The target is a C40 family peptidase from Enterobacterales, possibly one domain of a longer protein. The binder is a nanobody, a single antibody domain that reaches its target through three loops, CDR1, CDR2 and CDR3. Both are numbered sequentially along the chains shown.

Target: MNDDILTHAKRCTPAESCGYVVKTAFETVYLPCENISAEPGMYFRMSPEDYIRASFLGEVVALVHSHPGDGGQPYLSTVDRTLQIQSGLDWWLVSDERIHKFRCVPHLTGRQFEHGVTD

Starting nanobody: EVQLVESGGGLVQPGGSLRLSCTTSTSVSSLLLTGWYRQAPGKQRELVASINMLGFTNYADSMKGRFTISRDNARNTVFLEMNNLTTEDTAVYYCNAKRIRSRDSYDDYWGQGTQVTVSS

Computed backbone of the complex, before any changes:
């Protein structure tokens, strides 16, 4: 699964990759998705239909995207955090061929955000 | 700059329904967040519902099950369907949009509001 995430991120470079990690009854899998952003080197965008398909396969564990190139800081931007808060999902970030994991929790003690999801 | 035009407000009896529309001057699917706030007389403006560019929605707890936010990307329009209205839903309803300026910033835009009045 982690190899699939890293391979997808490499194949998408210089564009940001994106996808979902889904826990099925027997295994956890990576579902690669199309980045439909008009500026895929700077941003990612996913169709709502991709989330719906992922949620029918199992429990969506995380949203994954990449920060390719030397702009690949290993943290979520303000835009990323705004989206993460509403999603209610953990977000995983690929930077420098590493996977960084950020939890979505109601309270963070020294983490990148303090918000949970109200829906 | 993003222009927001609300419509669909009006007078409705308790238990009735209304559908609000907010048309945006830019691609609504590319806005970071689009949604509805309301302000009743003497109260603070409060979130009703929002939808983000990834399609995730958020509702204030009191609106869950009665209100539905949706988006029509082809028409650059966000809708709020309001059902089982009570007098406590009487307020001016504002469309809000957040437009990405950079990875670490966005700008807020507001419509002028549309009045919803629920009375016998």
């Amino acid at each position: 699964m982690n190899d699939d995430i890293l391979t997808h991120a490499k194949r998408c470079t210089p564009a940001e990759s994106c996808g979902y990690v889904v826990k099925t009854a027997f295994e956890t899998v990576y579902l690669p998705c199309e980045n439909i952003s008009a500026e895929p080197g700077m941003y990612f965008r996913m169709s709502p239909e991709d989330y719906i398909r992922a949620s029918f396969l199992g429990e969506v564990v995380a949203l994954v995207h990449s920060h390719p190139g030397d702009g690949g800081q290993p943290y979520l931007s303000t835009v990323d955090r705004t989206l993460q808060i509403q999603s209610g999902l953990d977000w995983w970030l690929v930077s420098d061929e590493r996977i960084h994991k950020f939890r979505c929790v109601p309270h963070l003690t020294g983490r990148q955000f303090e918000h949970g999801v109200t829906d | 700059e993003v222009q927001l035009v609300e419509s669909g407000g009006g007078l409705v009896q308790p238990g009735g329904s209304l559908r609000l529309s907010c048309t945006t001057s830019t691609s609504v699917s590319s806005l970071l967040l689009t949604g509805w706030y309301r302000q009743a007389p003497g109260k603070q403006r409060e979130l009703v519902a929002s939808i983000n560019m990834l399609g995730f929605t958020n509702y204030a707890d009191s609106m869950k099950g009665r209100f539905t936010i949706s988006r029509d990307n082809a028409r650059n329009t966000v809708f709020l369907e309001m059902n089982n209205l009570t007098t406590e839903d009487t307020a001016v309803y504002y469309c809000n949009a957040k437009r990405i300026r950079s990875r670490d910033s966005y700008d807020d835009y507001w419509g002028q509001g549309t009045q919803v009045t629920v009375s016998s």

What does the binding site look like? Its center is a target helix carrying Thr78, Val79, Thr82, Leu83, Gln86 and Ser87. Beside it lie a loop, Met42 to Ser47, and the aromatic rings of Tyr20 and Tyr51. The surface is mixed: greasy patches sit next to groups that want hydrogen bonds. In the starting model, binder Leu32, Leu33, Leu54, Phe56 and Ile100 cover nonpolar ground, while binder Ser50, Asn52, Arg103 and Asp104 form hydrogen bonds.

How firm is all this? Every structure and every outcome below is computed, judged from the modelled interface, and none has been measured in a laboratory. Each candidate is compared with the current lead, the best design so far.

### I51L in CDR2

Does the I51L candidate bind better than the current lead? Yes, the prediction favors it, and it becomes the current lead. Residue 51 itself does little: binder Ile51 only grazes target Gln86, and Leu51 only grazes target Gly116. The differences are next door. Binder Leu54 and Gly55 gain backbone hydrogen bonds to target His115 and Gly116, and Phe56 now touches His115, while Met53 loses Leu83. The benefit is probably indirect, through the rest of the loop.

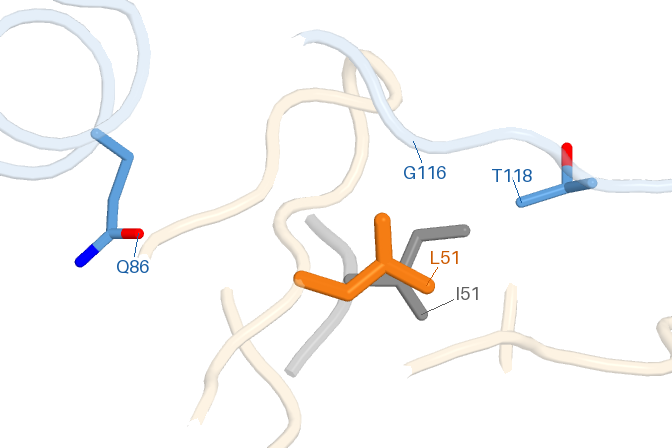
Close-up of I51L, with the old side chain gray, the new one orange, and target residues Gln86, Gly116 and Thr118 blue. These views use one predicted model apiece and draw its polar contacts as dashes; the description keeps to bonds found in a majority of the models.

### M53F in CDR2

Is M53F harmful or helpful? Harmful, by a wide margin in the prediction, so the current lead stays. Binder Met53 sits lightly against target Arg45, Met46 and Leu83. With phenylalanine there, the model no longer settles on a trustworthy placement, so there are no new contacts to read. A rigid aromatic ring may suit this spot less well than methionine's flexible chain.

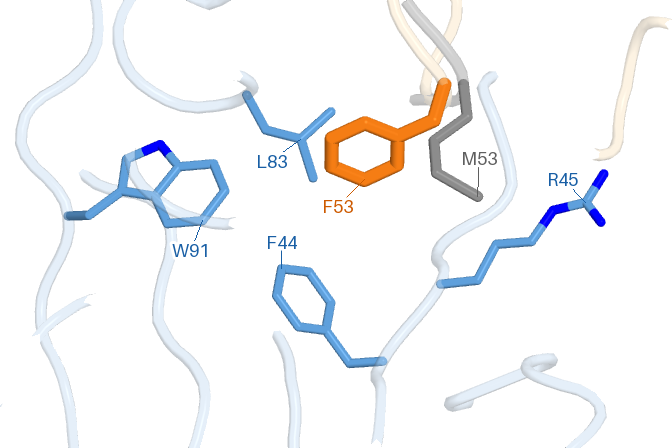
Close-up of M53F, laid onto the earlier design's pose, with target residues Phe44, Arg45, Leu83 and Trp91.

### N52M and F56R in CDR2

Is binding tighter or looser after N52M and F56R together? Much looser, according to the prediction, and the current lead is kept. Binder Asn52 rests on target Leu83 and Gln86, while binder Phe56 covers Tyr51, Ser87, Leu89 and His115. Neither replacement can be placed with confidence. Putting a positive charge where Phe56 met nonpolar surface is a plausible problem, but this pair cannot show which change does the damage.

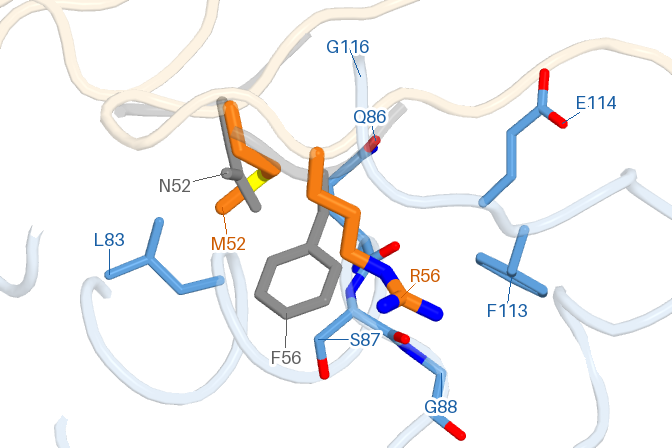
Close-up of F56R and N52M, laid onto the earlier design's pose, with target residues including Leu83, Gln86, Ser87 and Gly116.

### F56Q in CDR2

Can F56Q be ordered without worrying about losing binding? No, a large drop is predicted, and the current lead stands. This time position 56 changes alone. Phenylalanine's broad nonpolar contact with target Tyr51 and Leu89 gives way to a polar side chain, and the modelled complex becomes unreliable. The likely reason is that glutamine is too polar to replace that greasy contact.

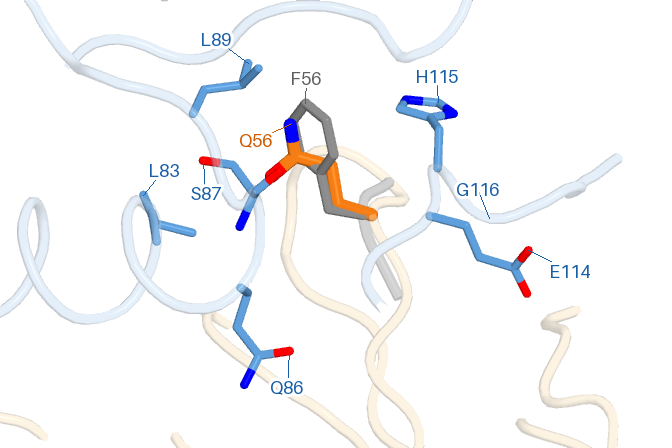
Close-up of F56Q, laid onto the earlier design's pose, with target residues including Leu83, Gln86, Ser87 and Leu89.

### L32V in CDR1

How does L32V change affinity for the target? It probably lowers it greatly, so the current lead does not change. Binder Leu32 packs against target Thr82 and Leu83 on the central helix. Valine is also nonpolar, yet no dependable binding arrangement emerges with it. Since greasiness is retained, the shorter side chain is the likelier culprit.

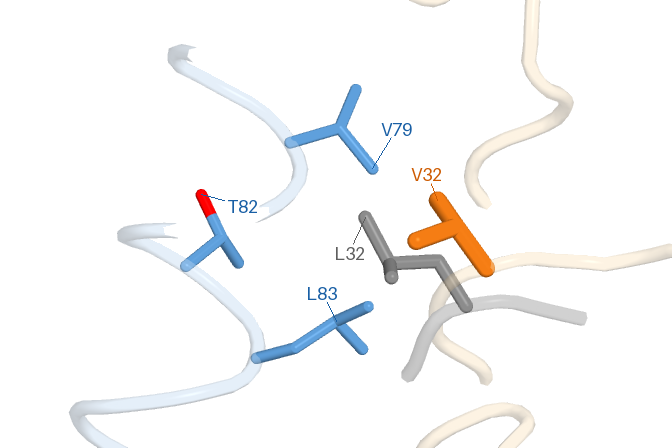
Close-up of L32V, with target residues Val79, Thr82 and Leu83.

### I100F in CDR3

Would you agree that the I100F candidate is a better binder than the current lead? Disagree; it is predicted to be far worse, and the lead is unchanged. Binder Ile100 lies against target Tyr43 and Val79. Phenylalanine is nonpolar too, but the model cannot place it convincingly. The larger, flat ring may not fit the space that isoleucine fills.

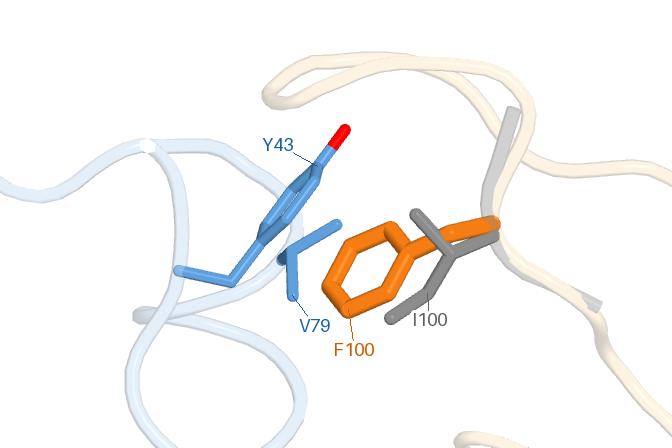
Close-up of I100F, laid onto the earlier design's pose, with target residues Tyr43 and Val79.

### S50K and N58G in CDR2

Are S50K and N58G, made together, harmful or helpful? Harmful, and severely so in the prediction; the current lead carries on. Binder Ser50 hydrogen-bonds to target Gln86, and binder Asn58 lies on target Arg111 and Phe113. Lysine is longer and charged, and glycine has no side chain with which to cover anything. Either loss could matter, and with no reliable pose the two cannot be separated.

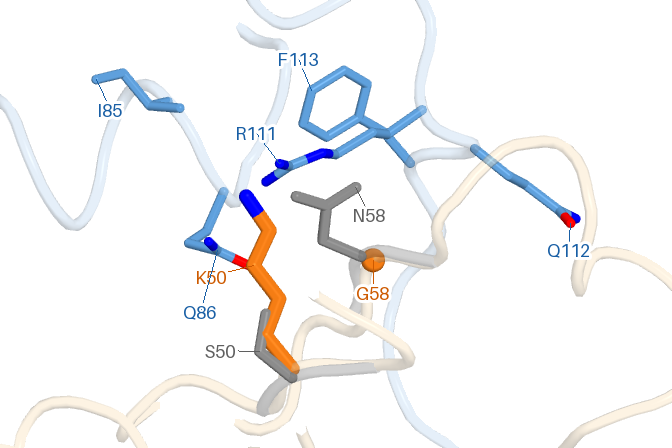
Close-up of S50K and N58G, laid onto the earlier design's pose, with target residues including Gln86, Arg111 and Phe113.

### F56T in CDR2 and I100L in CDR3

Do F56T and I100L together make binding tighter or looser? Far looser, the prediction says, leaving the lead in place. Threonine is smaller and more polar than the phenylalanine that covers target Tyr51, Ser87, Leu89 and His115. Leucine, by contrast, stays close in character to the isoleucine against Tyr43 and Val79. Threonine looks the more suspect, but the candidate does not prove it, because neither new side chain has a dependable position.

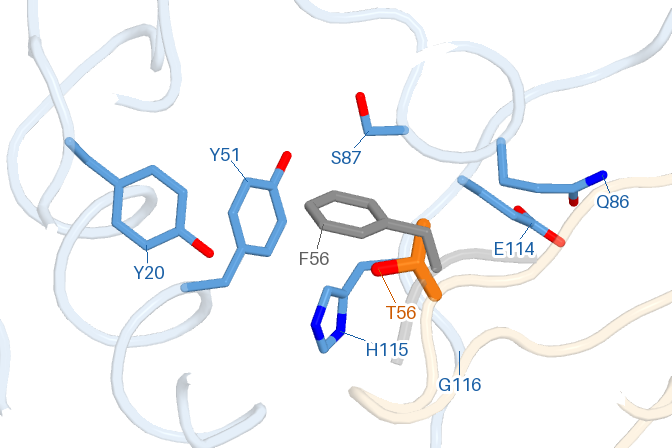
Close-up of F56T, laid onto the earlier design's pose, with target residues including Tyr20, Tyr51, Gln86 and Ser87.

### N52P in CDR2

Is N52P safe to order if binding must be kept? No, binding likely drops sharply, and the current lead remains. Binder Asn52 packs on target Leu83 and Gln86. Proline removes the polar side-chain group and stiffens the backbone, either of which could upset the loop. The prediction gives no credible complex from which to choose between them.

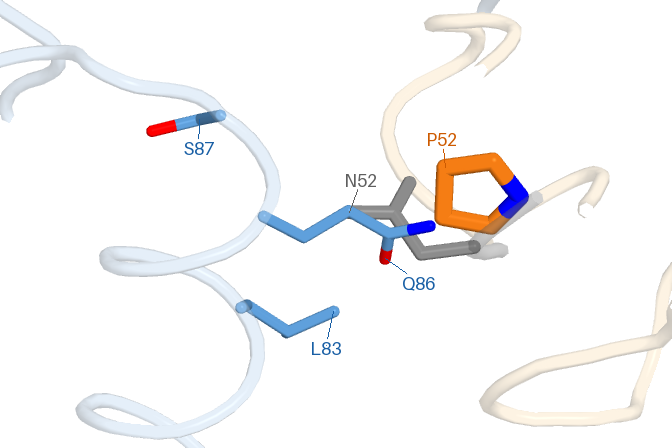
Close-up of N52P, with target residues Leu83, Gln86 and Ser87.

### N52H and Y59Q in CDR2

How do N52H and Y59Q together change affinity? They probably lower it a great deal, so neither is carried forward. Histidine replaces the asparagine on target Leu83 and Gln86 with a bulkier ring. Binder Tyr59 packs on target Glu114 and pairs through its backbone with Gln112; glutamine gives up its aromatic ring. The model offers no firm pose, so the blame stays shared.

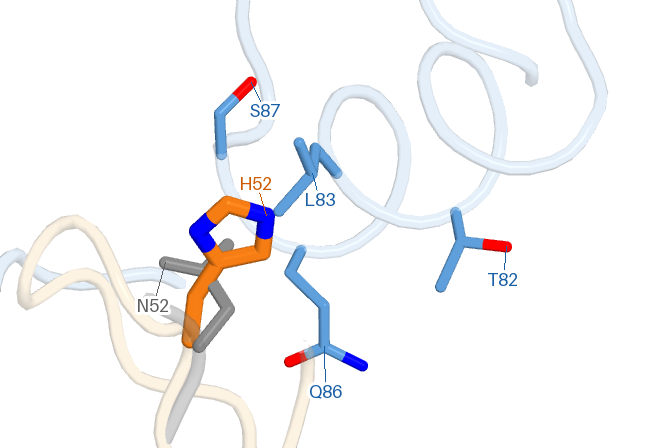
Close-up of N52H, laid onto the earlier design's pose, with target residues Thr82, Leu83, Gln86 and Ser87.

### F56D in CDR2

Does F56D give a better binder than the current lead? Disagree; a far worse one is predicted, and the lead holds. Aspartate is small and negatively charged, a poor stand-in for a ring resting on target Tyr51 and Leu89. Once more the interface cannot be modelled with confidence. Burying a charge against nonpolar surface is the probable cost.

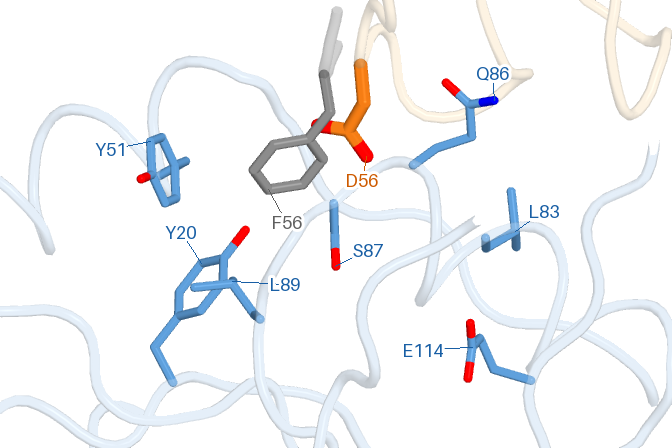
Close-up of F56D, with target residues including Tyr20, Tyr51, Leu83 and Leu89.

### S29T in CDR1

Is S29T helpful or harmful? Harmful, apparently, though the predicted loss is less severe than a collapse; the current lead stays. Binder Ser29 bonds to target Arg45 through both its side chain and its backbone. Thr29 keeps the side-chain bond but loses the backbone one. Binder Gly55 also loses its backbone pairing with target Gly116. Threonine's extra bulk may nudge the loop away.

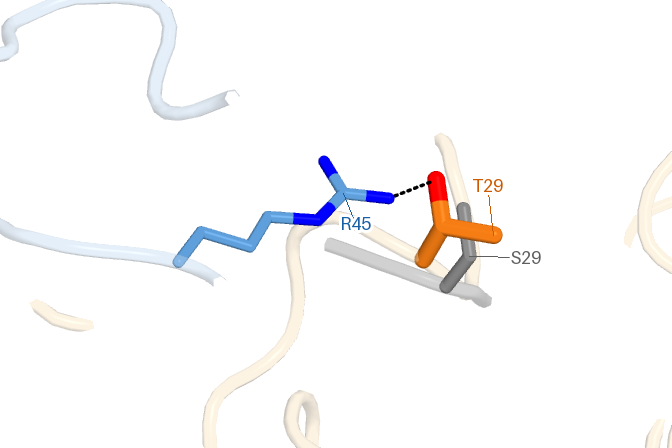
Close-up of S29T, with target residue Arg45.

### S105M in CDR3

Tighter or looser after S105M? Looser, by the prediction, so serine is retained in the current lead. Both binder Ser105 and its methionine replacement come only marginally near target Val79, and no other contact changes. The contacts therefore do not explain the decline.

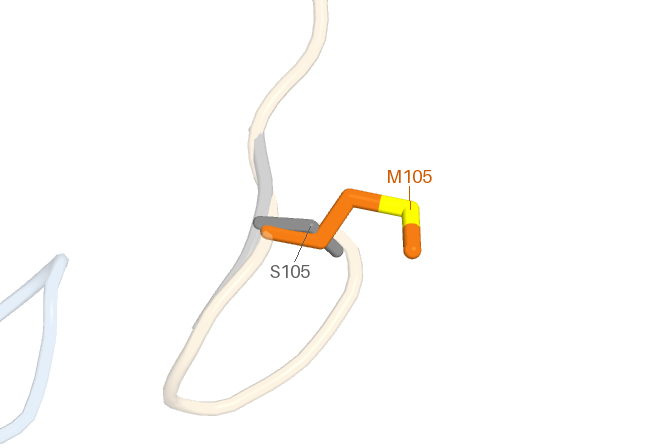
Close-up of S105M, where no target residue is close enough to be drawn.

### M53I and N58Y in CDR2

Can M53I and N58Y be ordered together without fear of losing binding? Yes, binding should improve, and the pair joins the current lead. The whole pose shifts. Binder Ile53 packs on target Arg45 and Leu83, and Tyr58 covers Gln86 instead of Arg111 and Phe113. Binder Asn52 gains a hydrogen bond to Gln86, as does the backbone of Phe56, which also reaches Tyr20. Some contacts from binder Leu54 and Gly55 disappear. The new nonpolar and aromatic surface may help, but the credit belongs to the pair.

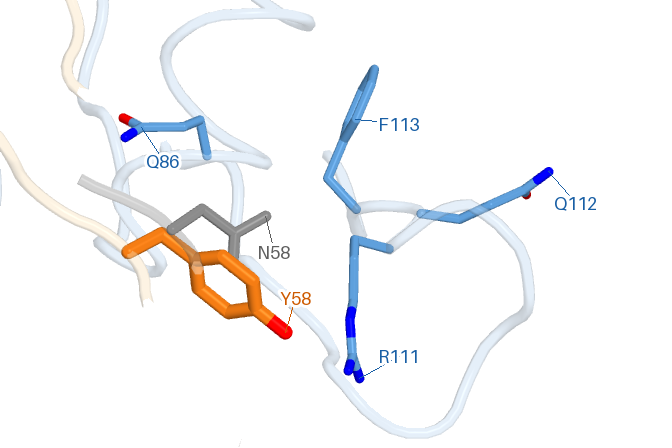
Close-up of N58Y, with target residues Gln86, Arg111, Gln112 and Phe113.

### G55V in CDR2 and D104K in CDR3

What do G55V and D104K do to affinity? Together they probably lower it greatly, and the current lead is untouched. Binder Gly55 only brushes target Pro48. Binder Asp104 is busier, with hydrogen bonds to both the side chain and the backbone of target Thr78. Lysine reverses its charge, a likely way to lose those bonds, but valine's added bulk may also contribute. No trustworthy pose separates them.

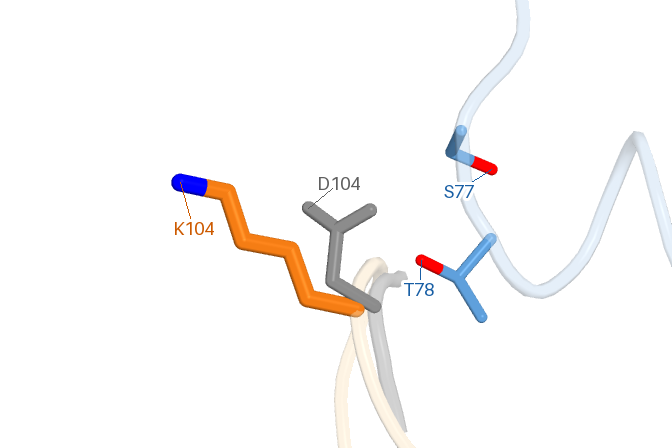
Close-up of D104K, with target residues Ser77 and Thr78.

### R103N in CDR3

Is the R103N candidate a better binder than the current lead? Disagree; it is predicted to bind worse, so arginine stays. Binder Arg103 forms a salt bridge with target Glu16 and a hydrogen bond to the backbone of Met42. Asparagine is shorter and uncharged, and both contacts vanish. Its backbone bonds to target Ser77 and Val79 survive, as does packing on Tyr43. Losing the long charged arm plausibly accounts for the decline.

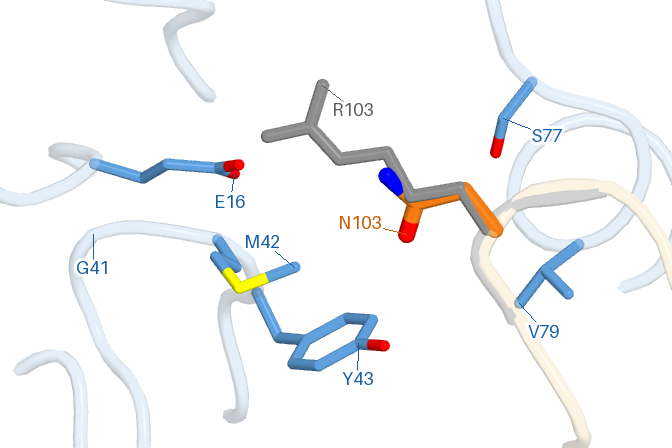
Close-up of R103N, with target residues including Glu16, Met42, Tyr43 and Ser77.

### F56I in CDR2

Is F56I harmful or helpful? Helpful, apparently: the prediction improves, and this becomes the current lead. Ile56 keeps its packing on target Tyr51 and Ser87 and its backbone hydrogen bond to Gln86, but gives up Tyr20 and Leu89. Binder Ile53 and Leu54 also lose contacts, while Asp104 gains packing on Ser77. The contact changes alone do not explain the gain. What isoleucine does preserve is a nonpolar side chain at this spot.

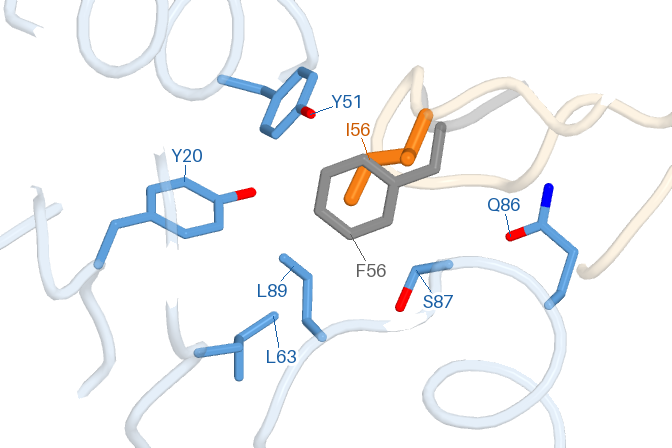
Close-up of F56I, with target residues including Tyr20, Tyr51, Ser87 and Leu89.

### N52L in CDR2

Does N52L tighten or loosen binding? It loosens it greatly in the prediction, and asparagine is kept. Here the contacts can be read. Leu52 still packs on target Leu83 and Gln86, and adds Ser87, but it cannot make asparagine's side-chain hydrogen bond to Gln86. Binder Tyr37 picks up a bond to Gln86, while Ile56 loses its own. Extra greasy contact apparently does not repay the lost polar one.

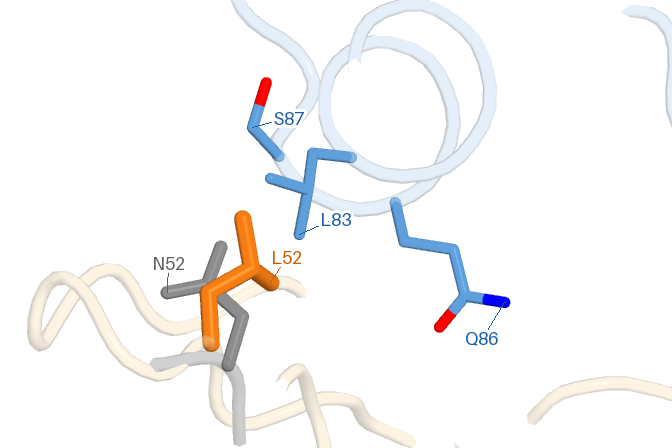
Close-up of N52L, with target residues Leu83, Gln86 and Ser87.

### What this target wants from a binder

Which design finishes best? The one carrying I51L, M53I, F56I and N58Y, predicted to be far better than the start.

Final nanobody: EVQLVESGGGLVQPGGSLRLSCTTSTSVSSLLLTGWYRQAPGKQRELVASLNILGITYYADSMKGRFTISRDNARNTVFLEMNNLTTEDTAVYYCNAKRIRSRDSYDDYWGQGTQVTVSS

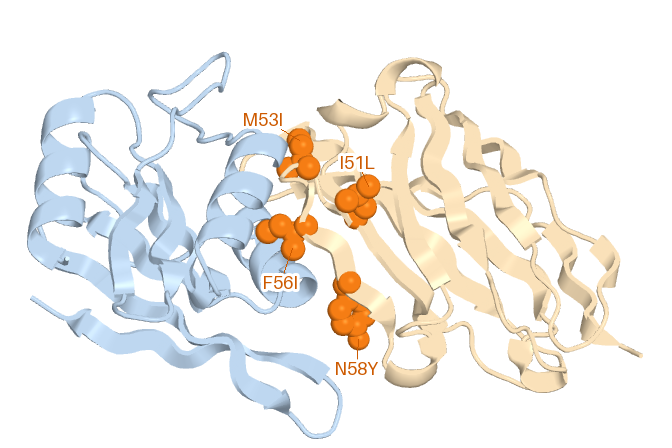
The whole final complex, with the target pale blue, the binder pale orange, and the side chains that differ from the start as orange spheres.

What carries the interface? The predictions favor nonpolar side chains of the right shape around the target helix: leucine at binder position 32, isoleucine at 100, and isoleucine at 56, where phenylalanine also works but glutamine and aspartate do not. They favor asparagine at 52, which both packs on and bonds to target Gln86; no replacement tried there holds up, although two came with other changes.

What about the edges? Arginine at 103 is favored over asparagine, even though the final model shows mainly its backbone bonds and packing on Tyr43. Asp104 bonds to target Thr78 and is best kept, though its only replacement came alongside G55V. Serine is preferred at 29 and 105. Isoleucine at 53 and tyrosine at 58 work as a pair, with their separate shares unknown.

What should be avoided? Charged or polar groups at 56, an aromatic ring at 53 or 100, a shortened side chain at 32, and trading Asn52's hydrogen bond for more grease.